Designing a nanobody against a Serratia symbiotica fimbrial protein

The surface this nanobody covers is a patch of strands and neighboring loops on a fimbrial protein from Serratia symbiotica. It combines prolines and aromatic rings with positively charged side chains and a polar loop. Every structure and every effect on binding here comes from computational prediction, and none has been measured.

Target sequence: MASQQEVKLGHITQNELKDQGSSKPRPFGIQLENCDITAVGKVVSITFDGSTAGSGTTANLLGIPGVRGAGIAITDANGNRIALGQKTSLLKLVQGDNRLYFSAYLQGLASAAVVPGEFSSIADFVIDYQ

Starting nanobody: EVQLAESGGGLVEPGGSLRLSCAASGRISRILLMGWGRQAPGKQRELVATIFFNGVAKYVDSVKGRFTISRDNAKNTVYLQMNSLKPEDTAVYYCNADFVDESGEVEESWGQGTQVTVSS

Modelled complex:
Amino acid sequence: MASQQEVKLGHITQNELKDQGSSKPRPFGIQLENCDITAVGKVVSITFDGSTAGSGTTANLLGIPGVRGAGIAITDANGNRIALGQKTSLLKLVQGDNRLYFSAYLQGLASAAVVPGEFSSIADFVIDYQ
Amino acid sequence: EVQLAESGGGLVEPGGSLRLSCAASGRISRILLMGWGRQAPGKQRELVATIFFNGVAKYVDSVKGRFTISRDNAKNTVYLQMNSLKPEDTAVYYCNADFVDESGEVEESWGQGTQVTVSS
Repeated sequence: MASQQEVKLGHITQNELKDQGSSKPRPFGIQLENCDITAVGKVVSITFDGSTAGSGTTANLLGIPGVRGAGIAITDANGNRIALGQKTSLLKLVQGDNRLYFSAYLQGLASAAVVPGEFSSIADFVIDYQ
Repeated sequence: EVQLAESGGGLVEPGGSLRLSCAASGRISRILLMGWGRQAPGKQRELVATIFFNGVAKYVDSVKGRFTISRDNAKNTVYLQMNSLKPEDTAVYYCNADFVDESGEVEESWGQGTQVTVSS
């Protein structure tokens, strides 16, 4: 079972987010320890959950407390967006320890101007074994 | 441990083209993201383009339509085709990679840079 993961998005300028721009994606891993694939199966899916932000083509981003002009996009290891609340495609497991890879980036929104400042957000994830 | 070797920089006239390449070597299990940044004198380094393993690419607006990023996953190599070059593109261009090391951790590396100069 995985514990809390910290993902640092780095320093992001207002220019990167203007006109619905986005920051550099930051890859991260989620570790699943001691997987017994004979008991839980050879595949999993992941669902990320939290407060949502955005609309239209930038819907279902992870919301950031106190920030209206941006949200956090989460992707799979290949760069495909994962909407909050939606299961990922099936991910293969091996016996023992596994690490599943994703990325996160800041996505500018049309709803408000981005105000400079420090930010953080929290998402939960749910593991669905097959 | 991981080395990024850039090549392809040089001097070119406005409107000209250059192709940068960068090969990654060392103790790498997998490369998740590759890309290019650039830094002009007196300015902050800016992201130019990034590309995921499956070929999904992102560009800064100032280079859209003129630059194309691509990668050869078998060679762990990323390319930046730069067309219609402008004096504003003059900078040191740095290769960037986010990779999985042998322990499964995600690491970031930058190359040493290659100079691109666009002037008449």

Positions are counted sequentially along each chain, not by an antibody numbering scheme. At the start, the binder's CDR1 lies against target P25, P27 and Y101, CDR2 reaches S22, P25, N78 and G79, and CDR3 runs past K24, R26, P27, F28, R99 and Y101. Each trial is made from, and compared with, the best design so far, which I call the reference.

Trial 1. E to L at position 105, within the binder's CDR3, has a neutral predicted influence on binding. The glutamate forms a salt bridge with target R99, whereas the uncharged leucine only grazes that arginine. This suggests the bridge contributes little, as often happens when water competes for both charges. The starting design remains the reference.

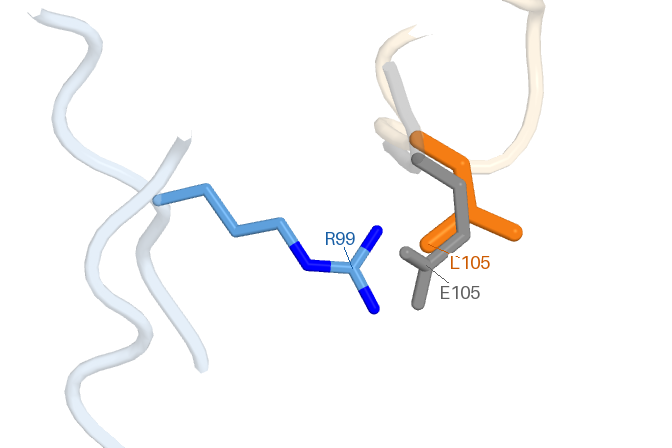
E to L at binder position 105 beside target R99, with the old side chain in gray, the new one in orange and target residues in blue. These views use one predicted model apiece and draw its polar contacts as dashes; the text counts only contacts that most of the models share.

Trial 2. The short version for F to I at position 52 in CDR2 plus V to E at position 106 in CDR3: likely much worse binding. In the reference, F52 rests against target P25, N78 and G79, and V106 against P27, F28 and Y101. The variant cannot be placed reliably on the target, so there are no new contacts to inspect. Losing a broad aromatic face could hurt, as could putting a charge among nonpolar rings, but this trial cannot separate them. Neither change is kept.

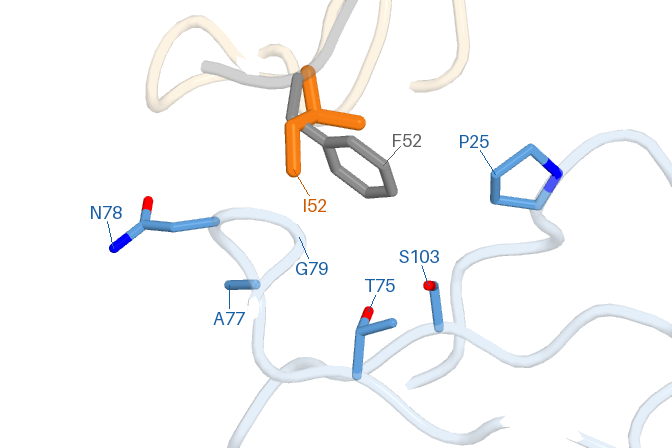
F to I at binder position 52, with the variant laid onto the earlier design's pose, near target P25, T75, A77, N78, G79 and S103.

Trial 3. When you change L to G at position 33 in CDR1, predicted affinity falls sharply. The leucine sits against the ring of target P25, and with glycine the model finds no convincing way to seat the binder. Removing the side chain presumably leaves a gap over the proline and may also loosen the binder's backbone. L33 stays.

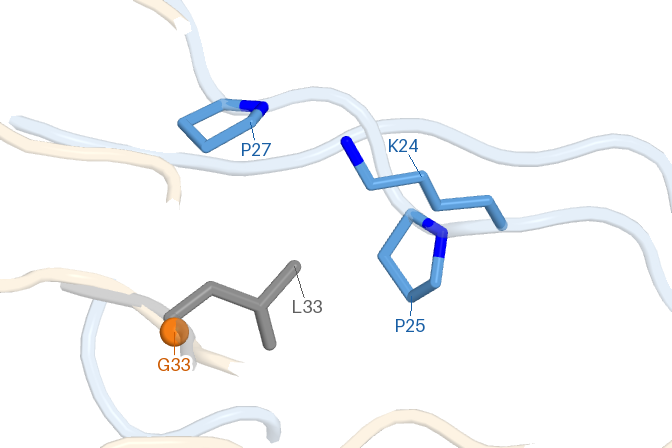
L to G at binder position 33, with target K24, P25 and P27.

Trial 4. N to D at position 96 together with E to W at position 105, both in CDR3, is predicted to disfavor binding. The hydrogen bond from position 96 to target K24 becomes a salt bridge. Meanwhile, the tryptophan hardly reaches target R99, so that salt bridge goes, and binder V106 slips away from F28. Since leucine is tolerated at 105, the lost charge alone seems an unlikely cause. The tryptophan's bulk or the new aspartate could be responsible, and both are dropped.

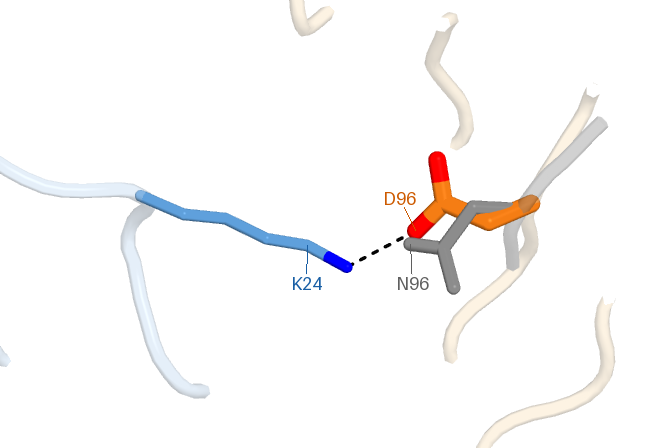
N to D at binder position 96, with target K24.

Trial 5. For N to D at position 96 plus V to I at position 100 in CDR3, the short version is likely no change in binding. D96 again pairs with target K24, and I100 leans on Y101 as the valine does. Binder R30 gains a hydrogen bond to N78 and F52 reaches T75, while V106 loses F28. Target K24 already has the binder's D98 and E108 as partners, so another acid may add little. This also casts some suspicion on the tryptophan in trial 4, though neither trial isolates it. The reference stands.

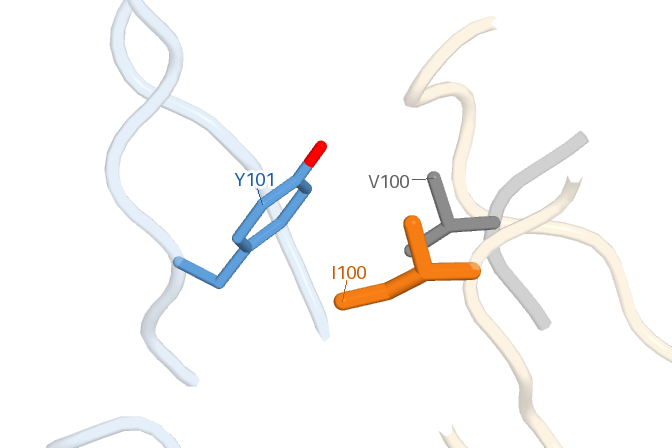
V to I at binder position 100, with target Y101.

Trial 6. When you put Y in place of G at position 104 in CDR3, computed affinity holds. Both residues hydrogen bond to target R99 and Y101 through their backbone, and binder R30 picks up N78 in the variant. The ring makes no steady contact of its own, which probably explains why so much added bulk matters so little. G104 is retained.

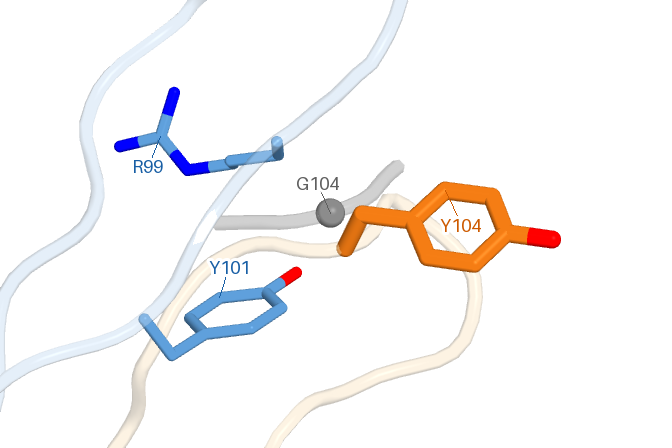
G to Y at binder position 104, with target R99 and Y101.

Trial 7. K to M at position 58, within CDR2, favors binding in the prediction. The lysine hydrogen bonds to target S22 and touches P25. Methionine gives up the hydrogen bond but lies against S22, P25 and now Y105. Elsewhere, binder R30 bonds to N78, F52 meets T75 and V106 loses F28, but those shifts also occur in the neutral trial 5. The likelier explanation is local: a flexible, uncharged chain suits the proline and tyrosine rings and costs less to pull out of water. This variant becomes the reference.

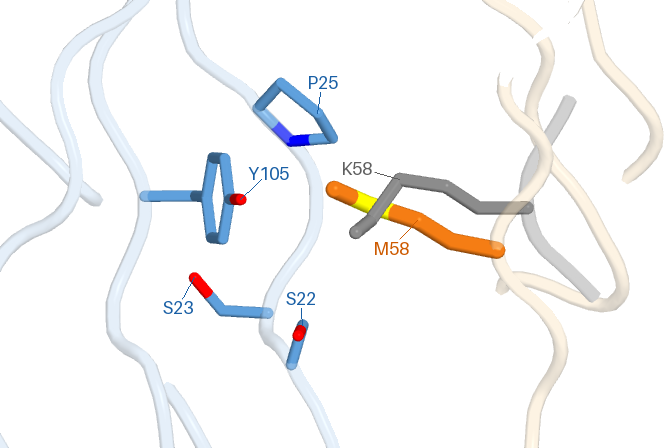
K to M at binder position 58, with target S22, S23, P25 and Y105.

Trial 8. The short version for R to S at position 30 in CDR1 plus M back to K at position 58: likely worse binding. Serine loses the arginine's hydrogen bond to target N78, and lysine regains its bond to S22 but leaves Y105. Binder F53 and the N54 backbone also lose contacts with N78, while F52 trades T75 for S103 and L32 reaches Y101. Undoing the methionine could account for the decline, given trial 7, so the serine's share is unknown. The reference keeps R30 and M58.

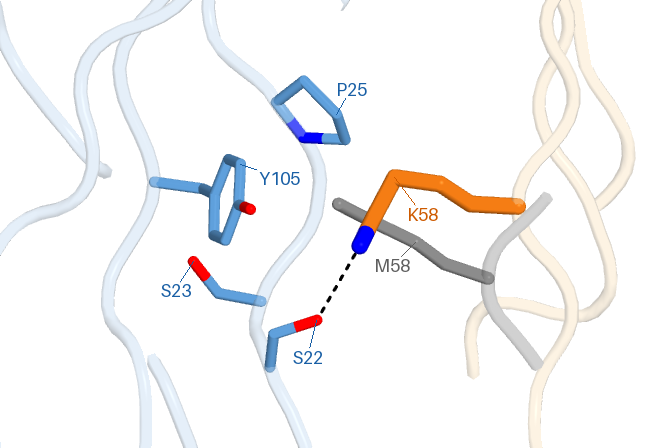
M to K at binder position 58, with target S22, S23, P25 and Y105.

Trial 9. When you change R to Y at position 30 and N to D at position 54 in CDR2, expected affinity drops steeply. Y30 finds no lasting partner. In the reference, N54 hydrogen bonds to the backbone of target N78 and to N80, and touches G79, whereas D54 stays in contact with N78 alone. Binder F52, F53 and M58 also shed contacts, although L32 gains Y101. Aspartate lacks the amide's hydrogen bond donor and may bring an unwelcome negative charge near backbone oxygens, but the tyrosine could equally be at fault. Both changes are discarded.

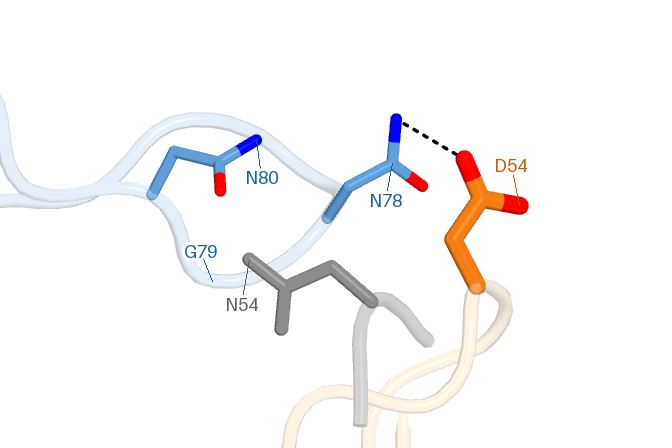
N to D at binder position 54, with target N78, G79 and N80.

Trial 10. F to P at position 53 in CDR2, combined with V to I at position 106, is predicted to favor binding. Proline keeps the phenylalanine's contact with target N78, and isoleucine adds F28 to the valine's P27 and Y101. Binder F52 shifts from T75 to S103, R30 lets go of N78, and L33 leaves P27. The extra carbon at 106 may fill the nonpolar patch more fully, and proline may stiffen CDR2, but neither is tested alone. Both changes pass into the new reference.

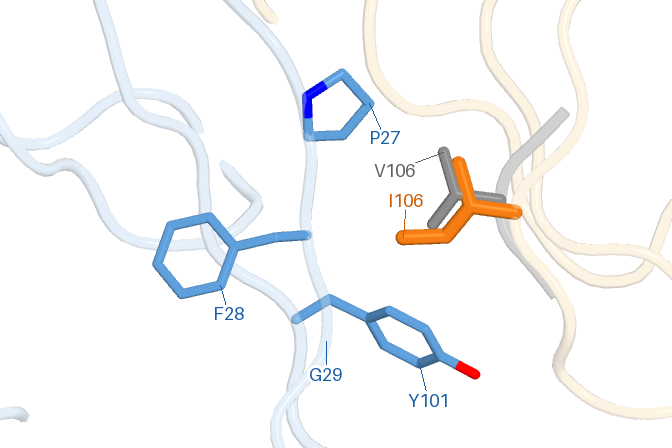
V to I at binder position 106, with target P27, F28, G29 and Y101.

Trial 11. The short version for L to I at position 33: likely no change in binding. Isoleucine covers target P25 as leucine does. Binder E108 gains a salt bridge with R26, while F52 loses S103 and M58 loses S22. Read alongside the glycine result, this suggests that nonpolar bulk matters here more than the exact branching. The reference keeps L33.

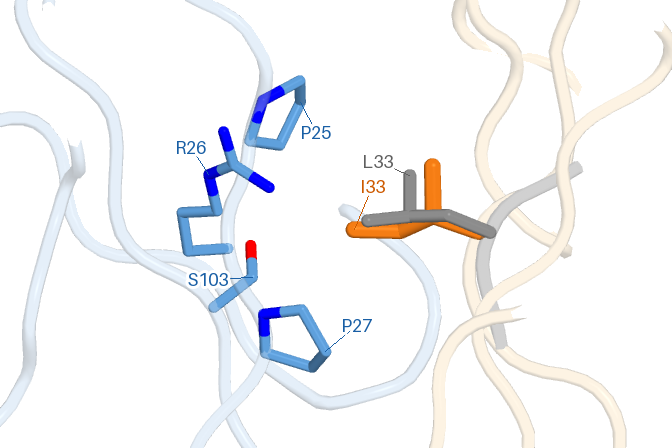
L to I at binder position 33, with target P25, R26, P27 and S103.

Trial 12. When you introduce V to K at position 56 in CDR2 and G to N at position 104, modelled affinity holds. The valine has no steady partner, but lysine reaches target G79 and hydrogen bonds to its backbone. At 104, the backbone hydrogen bond switches from Y101 to R99. CDR1 gains contacts with P27 and Y101, while binder P53 and the N54 backbone lose contacts with N78, and F52 leaves S103. The gains and losses may simply cancel, and neither change is kept.

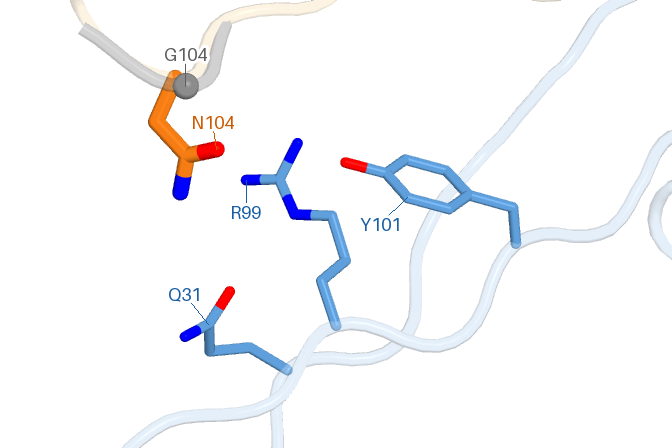
G to N at binder position 104, with the old binder laid onto the new pose, near target Q31, R99 and Y101.

Trial 13. N to K at position 54 has a neutral predicted effect on binding. Lysine still touches target N78 but forms none of the asparagine's hydrogen bonds. Binder P53, M58 and G104 also lose contacts, while R30 and L32 reach Y101 and L33 reaches P27. The hydrogen bonds at 54 therefore look dispensable, or can be offset by CDR1. Their loss alone is unlikely to explain trial 9, which leaves the aspartate's charge and Y30 as candidates. N54 stays.

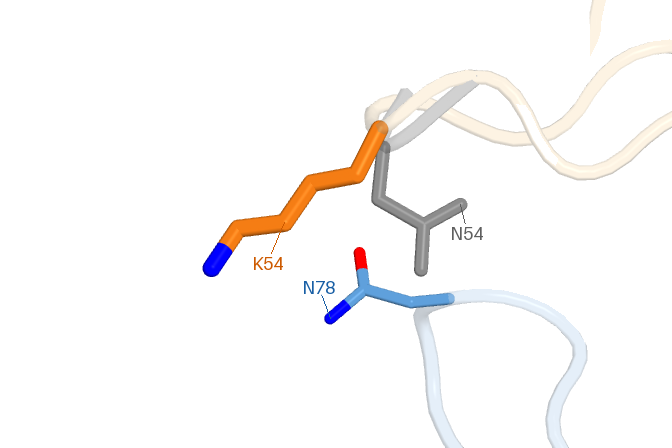
N to K at binder position 54, with the old binder laid onto the new pose, beside target N78.

Trial 14. For L to I at position 33 plus N to K at position 54, the short version is likely no change in binding. I33 spans target P25 and P27, and K54 again gives up the hydrogen bonds while touching N78. Binder V56 meets G79 and E108 pairs with R26, but P53, M58 and G104 lose contacts as in trial 13. Two individually neutral changes remain neutral together, so the reference stands.

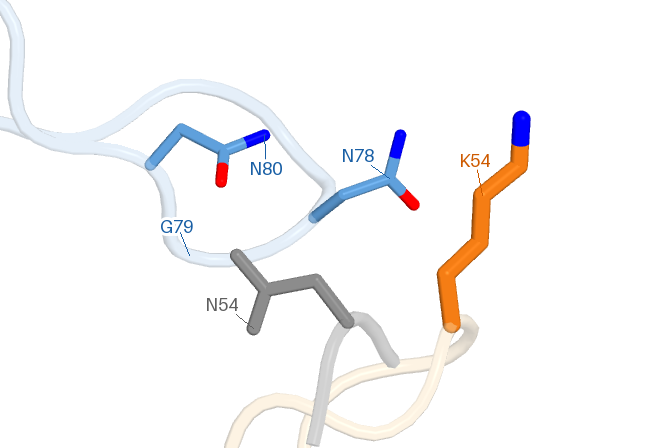
N to K at binder position 54, with target N78, G79 and N80.

Trial 15. When you swap V for L at position 100, predicted affinity holds. Leucine rests against target Y101 just as valine does, and binder R30 regains its hydrogen bond to N78. Valine seems to supply all the useful contact with this ring already, which also fits the isoleucine variant. The change is not kept.

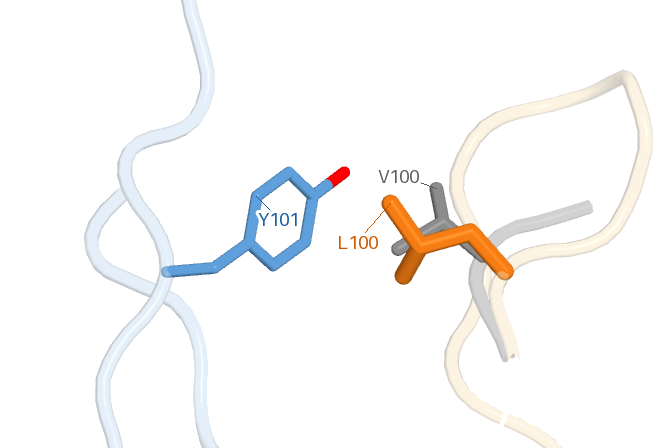
V to L at binder position 100, with target Y101.

The best design overall comes from trial 10 and carries K to M at position 58, F to P at position 53 and V to I at position 106. It is predicted to bind far better than the start, with a confidently modelled interface.

Final nanobody: EVQLAESGGGLVEPGGSLRLSCAASGRISRILLMGWGRQAPGKQRELVATIFPNGVAMYVDSVKGRFTISRDNAKNTVYLQMNSLKPEDTAVYYCNADFVDESGEIEESWGQGTQVTVSS

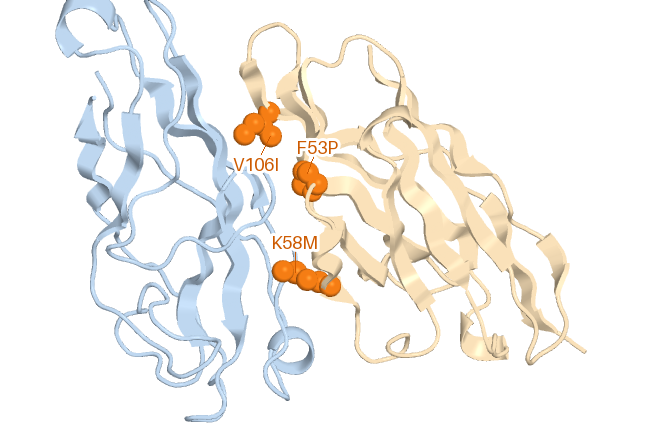
The whole final complex, with the target in pale blue, the binder in pale orange and the side chains that differ from the start as orange spheres.

What this target wants, according to the predictions, is nonpolar cover for its proline and aromatic rings. They favor leucine or isoleucine at binder position 33 against target P25, and methionine over lysine at 58 against P25 and Y105. The best design also has an aromatic F52 between P25 and the N78 loop, and pairs P53 with I106, which lies against P27, F28 and Y101. A medium aliphatic side chain at 100 is enough for Y101.

Around that core, binder D98 and E108 supply acids for target K24, though neither is varied here. Position 54 accepts asparagine or lysine, 104 tolerates different side chains, and 105 does not appear to need its salt bridge. The predictions argue most clearly against glycine at 33. They also disfavor I52 with E106, Y30 with D54, and D96 with W105, without showing which member of each pair is responsible.